# A nanobody against a helical surface of guanylate kinase

The target is guanylate kinase from a Hydrogenedentes bacterium: MKKENLIIIVSAPSGVGKTTVIQYLMKQRDNLALSISATTRAPRHGEKHGVDYYFLSTEEFEEKIRNNEFVEYARVHDDLYGTLYSEIHRHLNSEKDLILELDIQGMRSIKNKFPKAVTIFMLPPSLKEMEFRLKNRGTESEEKIQKRLRRAFEEMKVRSEFDYTIVNYEVEQSAKDLNAIIHAEHLKSSRIEINLE

The starting binder is a nanobody (VHH): EVQLVESGGGLVQPGGSLRLSCVGSGRIDEFIIMGWYRQAPGQEPEFLARIFSGDETSYADSVKGRFTISRDLAKSTVYLQMDYLKPEDTAVYYCNAMNFYSLTEAWGQGTQVTVSS

In silico complex, binder last:
């Protein structure tokens, strides 16, 4: 049967646990791929090039910027992170749906270039839990807490731009919800080509 | 959409006290994070105090121990009790509401506090 490969973008405020949910689902299915980001950050212990990240030198990263090889990129602290077009096209040449873990800026960039991308925002289970996670960062500077609060608010403010919301009460249930969204998107009339033979 | 109106400002001598009130035109409930800020002429706005859901509070170092934030949900009102006021506390005081459910933010128009010897 004909199958349209999906681009699935998952975004969440820091500390929600989106990576854990995605990894849980990946263990349950073999027809999903996780997008591998490029970064100028040095590998941490146990991380491997082409598996965890494409670890690039700053010069290599900047050359790819100049050659328009990135769909999106951003500076995070002292390092650059980005999504390569080649990673997207790797998905288009496979039989797998592609999951991207992106911040809001990255989601907007991908959605602009791939309007059919499925966008999912993941929330913590309650406002109290979100507040706890914002304050539980090991530093107690009120300035830092205010910055994290403002960032979380701005990230939440754009939630309405996403196609779906998952509230992450439990990892297993959230993975089931993510799977249900993927399944439902494959069933959209606009994605099904009719071959009555 | 919540509209906020501050009151309770005025002229006070050093060492004195004031209680500011911030009344919302809509319902202020436990899902709204409320705060107080101030701005002196020519300065950036300064965070003072915040009350989170569940009534947990936090304060800027400059006012900790002197200022107390509280709320009365039945009256849709948030308060800032200011004790041991100093001339450097002279500013326009603003109430802020961040609603993480509706994703809206509101600011009051401000109330002037002047601490003068």
């Amino acid at each position: 049967m004909k199958k349209e490969n999906l681009i699935i973008i998952v975004s969440a405020p820091s500390g929600v646990g989106k990576t854990t949910v995605i990894q849980y689902l990946m263990k349950q299915r073999d027809n999903l791929a996780l997008s591998i980001s490029a970064t100028t950050r040095a590998p941490r212990h146990g991380e491997k090039h082409g598996v965890d990240y494409y670890f690039l030198s700053t010069e290599e990263f900047e050359e790819k910027i100049r050659n328009n090889e990135f769909v999106e990129y951003a500076r995070v602290h002292d390092d650059l992170y980005g999504t390569l077009y080649s990673e997207i096209h790797r998905h288009l040449n496979s039989e797998k749906d592609l999951i991207l873990e992106l911040d809001i800026q990255g989601m907007r960039s991908i959605k602009n270039k791939f309007p059919k991308a499925v966008t999912i925002f993941m929330l913590p289970p309650s406002l109290k839990e979100m507040e706890f996670r914002l304050k539980n960062r090991g530093t107690e500077s009120e300035e830092k807490i205010q910055k994290r609060l403002r960032r979380a608010f701005e990230e939440m403010k754009v939630r309405s731009e996403f196609d779906y919301t998952i509230v992450n009460y439990e990892v297993e249930q959230s993975a089931k919800d993510l799977n249900a969204i993927i399944h439902a998107e494959h069933l959209k009339s606009s994605r099904i080509e009719i071959n009555l033979e | 959409e919540v509209q906020l109106v501050e009151s309770g400002g005025g002229l006070v001598q050093p060492g004195g006290s004031l209680r500011l009130s911030c009344v919302g035109s809509g319902r202020i409930d436990e899902f709204i994070i409320m705060g107080w800020y101030r701005q002196a002429p020519g300065q950036e706005p300064e965070f003072l105090a915040r009350i989170f859901s569940g009534d947990e509070t936090s304060y800027a170092d400059s006012v900790k121990g002197r200022f107390t934030i509280s709320r009365d949900l039945a009256k849709s009102t948030v308060y800032l009790q200011m004790d041991y006021l100093k001339p450097e506390d002279t500013a326009v005081y603003y109430c802020n509401a961040m609603n993480f459910y509706s994703l809206t933010e509101a600011w009051g128009q401000g109330t002037q506090v002047t601490v003068s010897s």

The site is helical and mixes nonpolar side chains, including L127, M130, L149, F153 and M156, with charged and polar ones such as E131, K135, E142, Q146 and R150. The nanobody's CDR3 covers much of the nonpolar surface, CDR1 and CDR2 meet the region around E131, and framework residue F47 rests on Q146.

Numbering runs sequentially along each chain and follows no antibody scheme. Every residue named here with a number above 117 belongs to the target, and the rest belong to the binder. All structures and effects on binding come from computation, not experiment. Each mutant is made from, and compared with, the best design so far, called the working design.

## CDR3 and the nonpolar patch

The first mutant combines N99E and F100K. N99 only grazes F153, whereas F100 lies against L127, M130, L149, A152, F153 and M156. What follows for predicted binding is severe impairment, and the starting design is retained. The mutant has no reliable pose from which to read contacts. A charged lysine probably suits this nonpolar patch poorly, although the two changes cannot be judged separately.

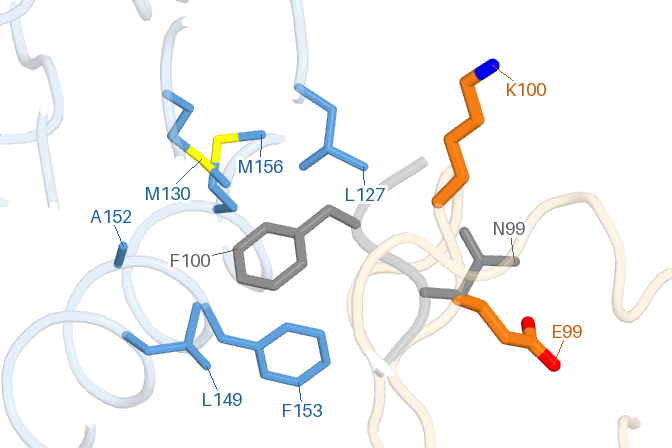
F100K and N99E are laid onto the earlier pose near L127, M130, L149 and F153, with old side chains gray, new ones orange and target residues blue. Only one of the repeated predictions is pictured each time, with dashes for its possible hydrogen bonds; only those that persist from model to model count as bonds in the text.

## CDR2 and the neighboring loops

G54T and S58G alter a glycine that just reaches K128 and a serine that hydrogen-bonds to E142. Owing to these changes, the modelled complex strengthens, and the mutant becomes the working design. T54 now packs against K128, while G58 gives up the hydrogen bond. Elsewhere, R50 leaves L149, Y37 gains a hydrogen bond to Q146, and F47 settles against E142 and E143. Removing the serine side chain may let the framework approach more closely, though the threonine may also contribute.

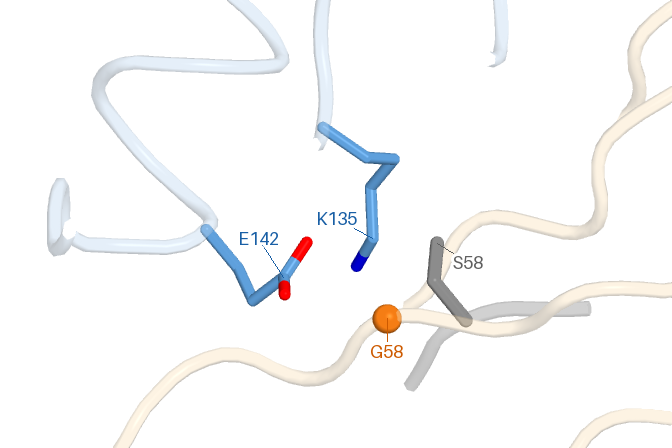
S58G is shown with target residues K135 and E142.

The next mutant carries I32F, Y59F, M98L and Y101A. M98 lies against L149, R150 and F153, I32 brushes L127, Y59 brushes E142, and Y101 has no lasting contact. Together the changes are predicted to favor complex formation, and all four are carried forward. L98 keeps L149 and F153 but not R150, F59 still skims E142, and neither F32 nor A101 steadily touches the target. S53 gains packing against L127 as F52 loses it against L149. Leucine plausibly fits its nonpolar neighbors well, but no single change can be credited.

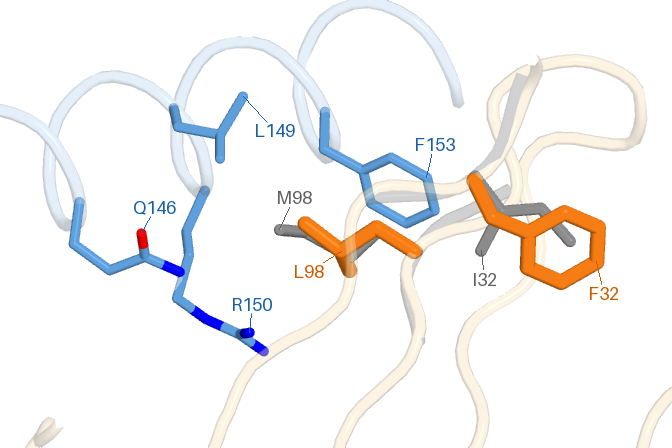
M98L and I32F are shown with target residues Q146, L149, R150 and F153.

## Around E131 and K135

It is through I33T that the binder is next modified, at a side chain resting on E131 and L149. Predicted affinity holds about steady, and the working design keeps isoleucine. T33 still meets L149 and hydrogen-bonds to E131, so a polar contact seems to compensate for the packing it replaces.

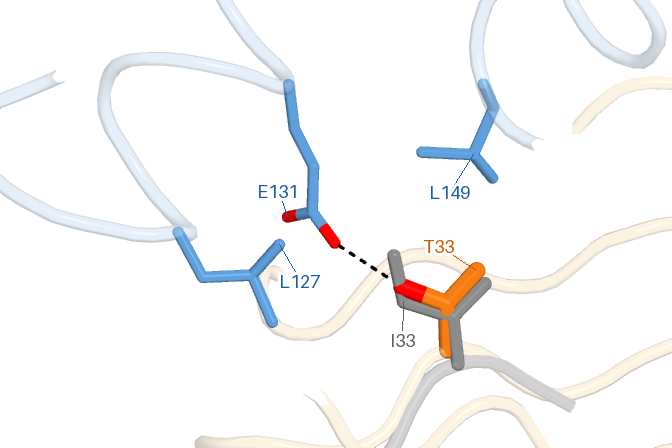
I33T is shown with target residues L127, E131 and L149.

The binder is then changed by I33L, F52N, E56Y and F100D. I33 contacts E131 and L149, F52 lies on E131 and K135, E56 forms a salt bridge with K135, and F100 covers the nonpolar patch. What follows is a large loss of predicted binding, and the mutant is set aside. No dependable pose emerges. Burying aspartate among nonpolar residues is a likely cost, possibly compounded by losing the F52 ring.

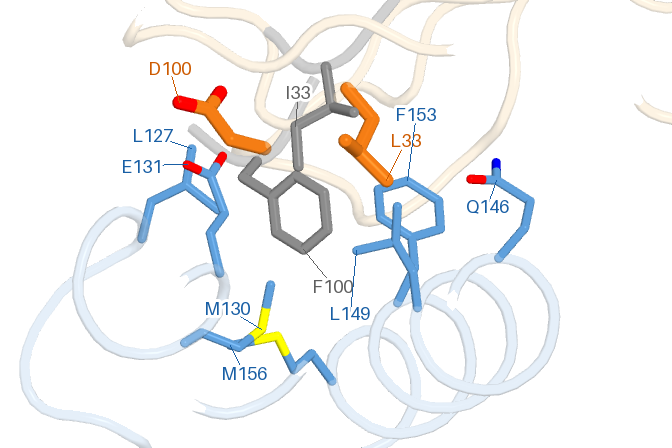
F100D and I33L are laid onto the earlier pose near target residues L127, M130, E131, L149 and F153.

F52Y adds a hydroxyl to the ring that lies on E131 and K135. Owing to this change, the computed complex weakens, so F52 stays. Y52 keeps both contacts and adds a hydrogen bond to E142, while R50 gains contact with L149 and E56 stops packing against K135. The new bond may not repay the cost of stripping water from the hydroxyl and the carboxylate.

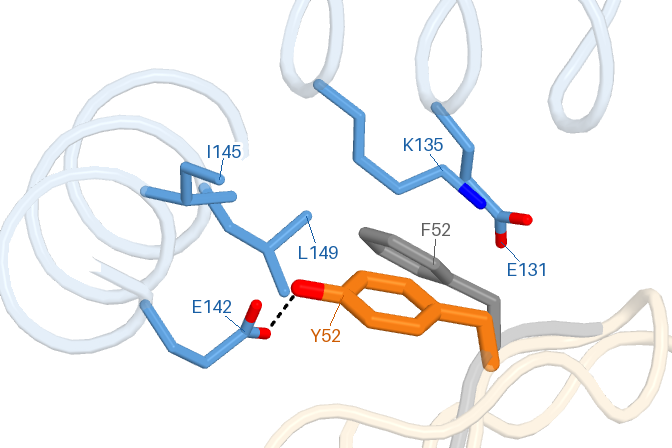
F52Y is shown with target residues E131, K135, E142, I145 and L149.

## The margins at F153 and L127

N99I replaces an asparagine that only skims F153. This change is predicted to disfavor complex formation strongly, and it is not kept. I99 still scarcely reaches F153, but contacts shift elsewhere. I33 loses its packing against E131, and S53 loses both L127 and its backbone hydrogen bond to E131. F32 now meets L127, and R50 reaches L149 and the backbone of E142. N99 may therefore matter by supporting the arrangement of the loops.

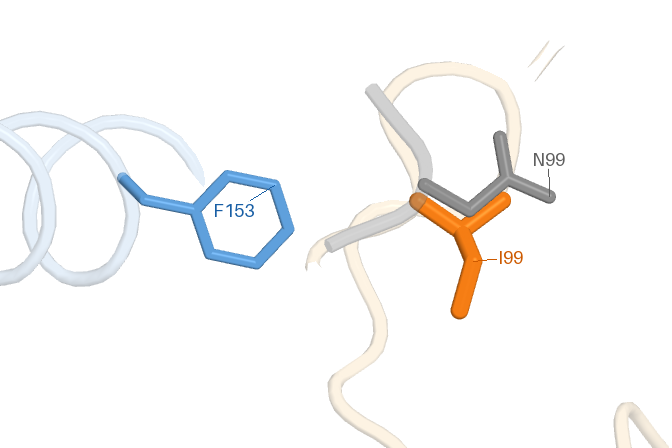
N99I is shown beside target residue F153.

With F32Q, the binder is modified at a residue that has no persistent target contact. Its predicted affinity falls, and F32 remains. Q32 packs against L127, F52 gains L149, and R50 hydrogen-bonds to the E142 backbone. However, I33 comes away from E131, F52 from K135, and S53 from L127. The partial resemblance to N99I suggests that position 32 also helps to place its neighbors.

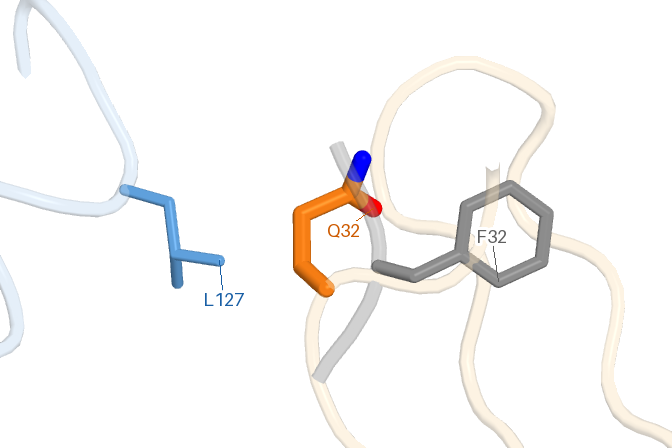
F32Q is shown beside target residue L127.

## The flanks of CDR3 and the edge of CDR1

The binder is changed by I33V, N96Q, L98R and E105D. I33 contacts E131 and L149, N96 grazes R150, and L98 sits on L149 and F153. E105 pairs with R150 and touches F153, close to the like charge of E154. Predicted binding is greatly impaired, and none of the changes is kept. Without a trustworthy pose, the causes are uncertain. Arginine brings charge to a nonpolar contact near R150, and the shorter aspartate may not reach its salt-bridge partner.

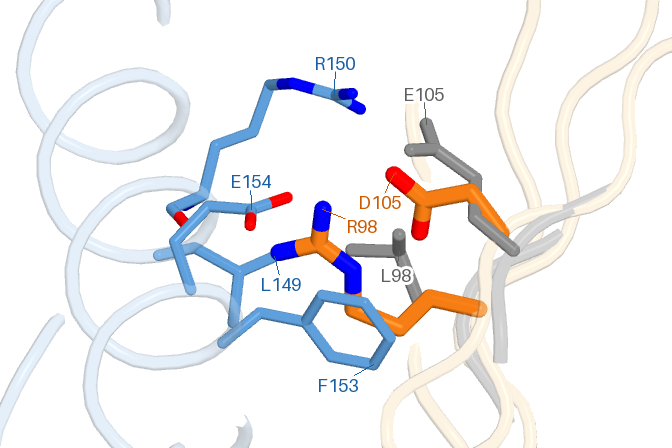
L98R and E105D are laid onto the earlier pose near target residues L149, R150, F153 and E154.

D29S removes a CDR1 charge that makes no regular contact with the target. The modelled complex stays about as stable as before, and the working design retains D29. S29 likewise finds no partner, and E56 loses its packing against K135. Position 29 appears to contribute little to recognition.

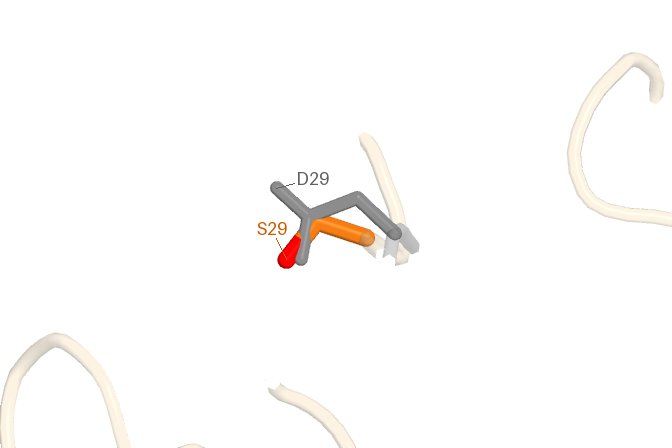
D29S is shown with no target residue near enough to be drawn.

G58T, N99K, L103I and E105V come together in the next mutant. G58 and N99 lightly touch E142 and F153 respectively, L103 lies against F153, M156 and K157, and E105 contacts R150 and F153. The combination is expected to disfavor complex formation heavily, and it is dropped. The mutant cannot be placed with confidence. Valine cannot form the salt bridge to R150, and replacing N99 may again disturb the loops, but neither effect is isolated.

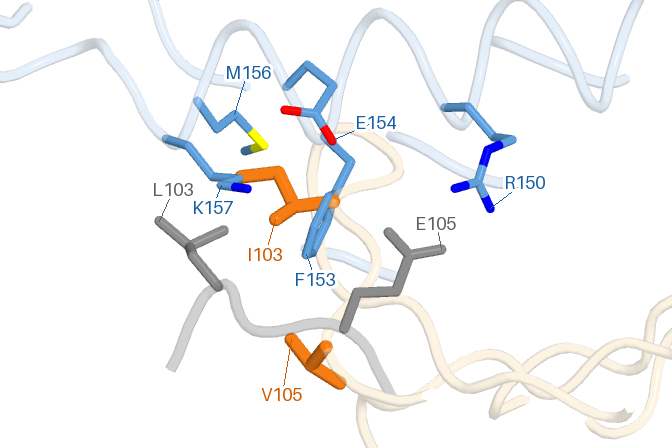
L103I and E105V are laid onto the earlier pose near target residues R150, F153, M156 and K157.

It is through F31H that the binder is next modified, at a ring that only brushes L127. Its predicted affinity rises, and H31 joins the working design. Histidine touches L127 just as lightly, and the salt bridge between E56 and K135 disappears. The contacts do not explain the gain.

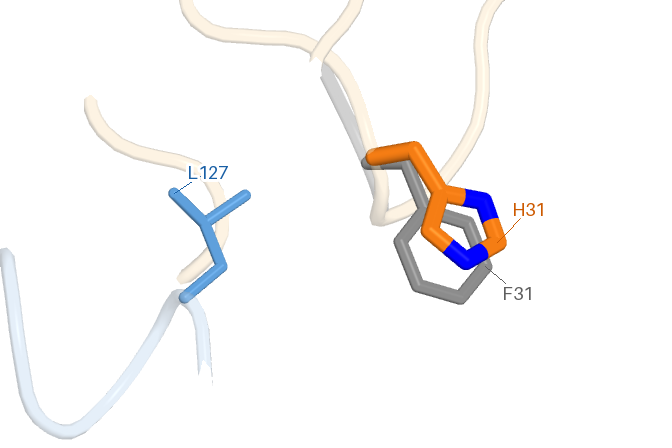
F31H is shown beside target residue L127.

## Over L149 and F153

The binder is changed by F52S, N96K, N99E and F100W. F52 lies on E131 and K135, N96 and N99 skim R150 and F153 respectively, and F100 spans L127, M130, L149, F153 and M156. What follows is a steep decline in predicted binding, so the working design stands. No convincing pose is found. Tryptophan may be too bulky for the patch, but losing F52 or N99, or placing lysine near R150, could equally be responsible.

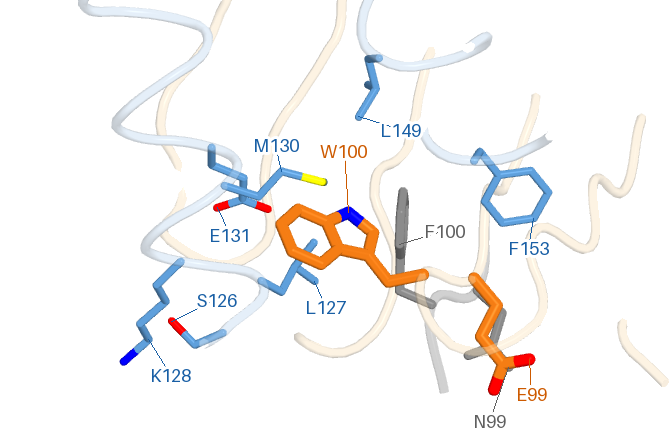
F100W and N99E are laid onto the earlier pose near target residues L127, M130, E131, L149 and F153.

L98S, made alone, replaces the leucine resting on L149 and F153. Owing to this change, the complex is predicted to weaken greatly, and L98 is retained. The mutant has no well-defined pose. Serine is probably too small and polar to cover these side chains. That reading fits the acceptance of methionine and leucine here, as well as the poor result of the mutant containing arginine.

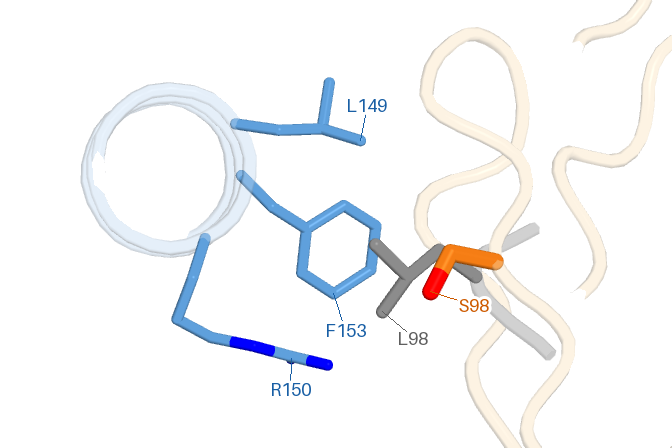
L98S is shown with target residues L149, R150 and F153.

The next mutant combines R50P, G58R, L98Y and F100L. R50 forms a salt bridge with E142 and both packs against and hydrogen-bonds to Q146, near the like charge of K135. G58 grazes E142, while L98 and F100 share L149 and F153. These changes are computed to disfavor complex formation sharply, and none is adopted. No credible pose is available to inspect. Proline cannot make the polar contacts of R50 and may distort its strand, while the other changes may spoil the steric fit.

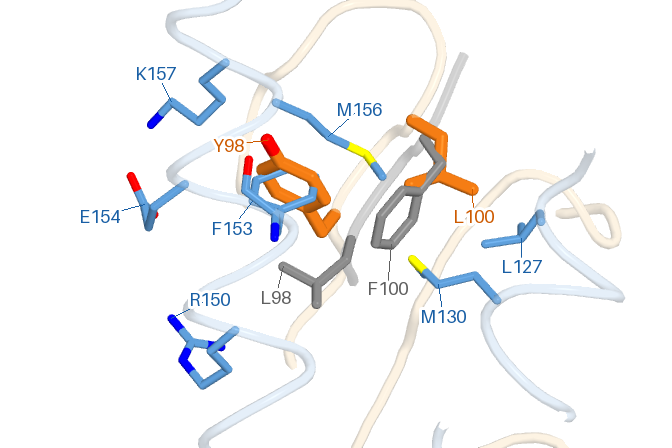
F100L and L98Y are laid onto the earlier pose near target residues L127, M130, R150, F153 and M156.

## Beside E142

With G58A and F59Y, the binder is modified at two residues that scarcely reach E142. Its predicted affinity falls, and the working design is unchanged. A58 now packs against E142, while Y59 remains marginal. Y37 loses its hydrogen bond to Q146, F47 loses E142 and E143, and R50 meets L149 and approaches the like charge of R150. The lost framework contacts are those that appear with G54T and S58G, when position 59 is still tyrosine. This points to the alanine methyl group as the likelier obstacle, although it is not tested alone.

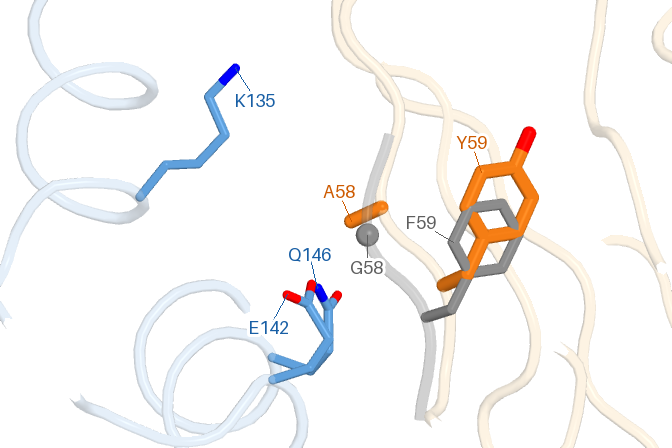
G58A and F59Y are shown with target residues K135, E142 and Q146.

## The interface as a whole

The best design overall carries F31H, I32F, G54T, S58G, Y59F, M98L and Y101A. It is predicted to bind far better than the starting nanobody, with moderate confidence in the modelled interface.

Its sequence is: EVQLVESGGGLVQPGGSLRLSCVGSGRIDEHFIMGWYRQAPGQEPEFLARIFSTDETGFADSVKGRFTISRDLAKSTVYLQMDYLKPEDTAVYYCNALNFASLTEAWGQGTQVTVSS

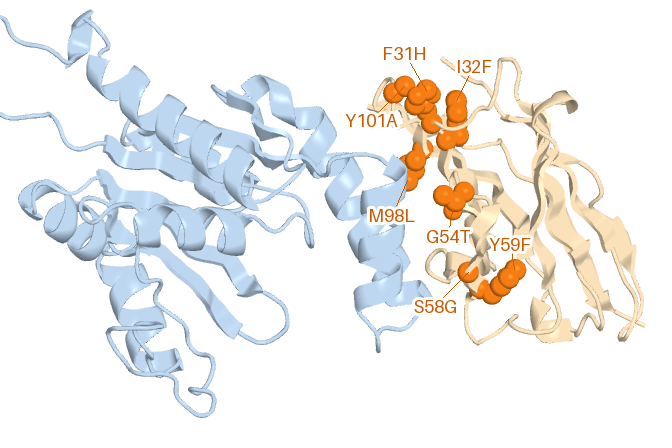
The whole final complex is shown with the target pale blue, the binder pale orange and side chains that differ from the start as orange spheres.

The predictions favor nonpolar CDR3 side chains over the target's nonpolar patch: L98 on L149 and F153, F100 reaching across to L127, M130 and M156, and L103 beside M156 and K157. The evidence is most direct at position 98, where a small polar residue is very costly. F100, L103 and E105, which pairs with R150, are changed only in combinations, all of them strongly unfavorable.

Around this patch, the favored design places I33, F52 and the hydrogen-bonding S53 against E131, with T54 on K128. Threonine serves about as well as isoleucine at 33, whereas phenylalanine is preferred to tyrosine at 52. Y37, F47 and R50 engage the polar stretch of E142, E143 and Q146, apparently helped by the absence of a side chain at 58.

The predictions also prefer H31, F32 and N99 to the alternatives tried, although these residues hardly touch the target. They argue against putting charge on the nonpolar patch, adding bulk at 58, or treating a residue as free to change because it makes little contact. An added hydrogen bond or packing contact does not by itself improve predicted binding, and it must be weighed against what shifts around it.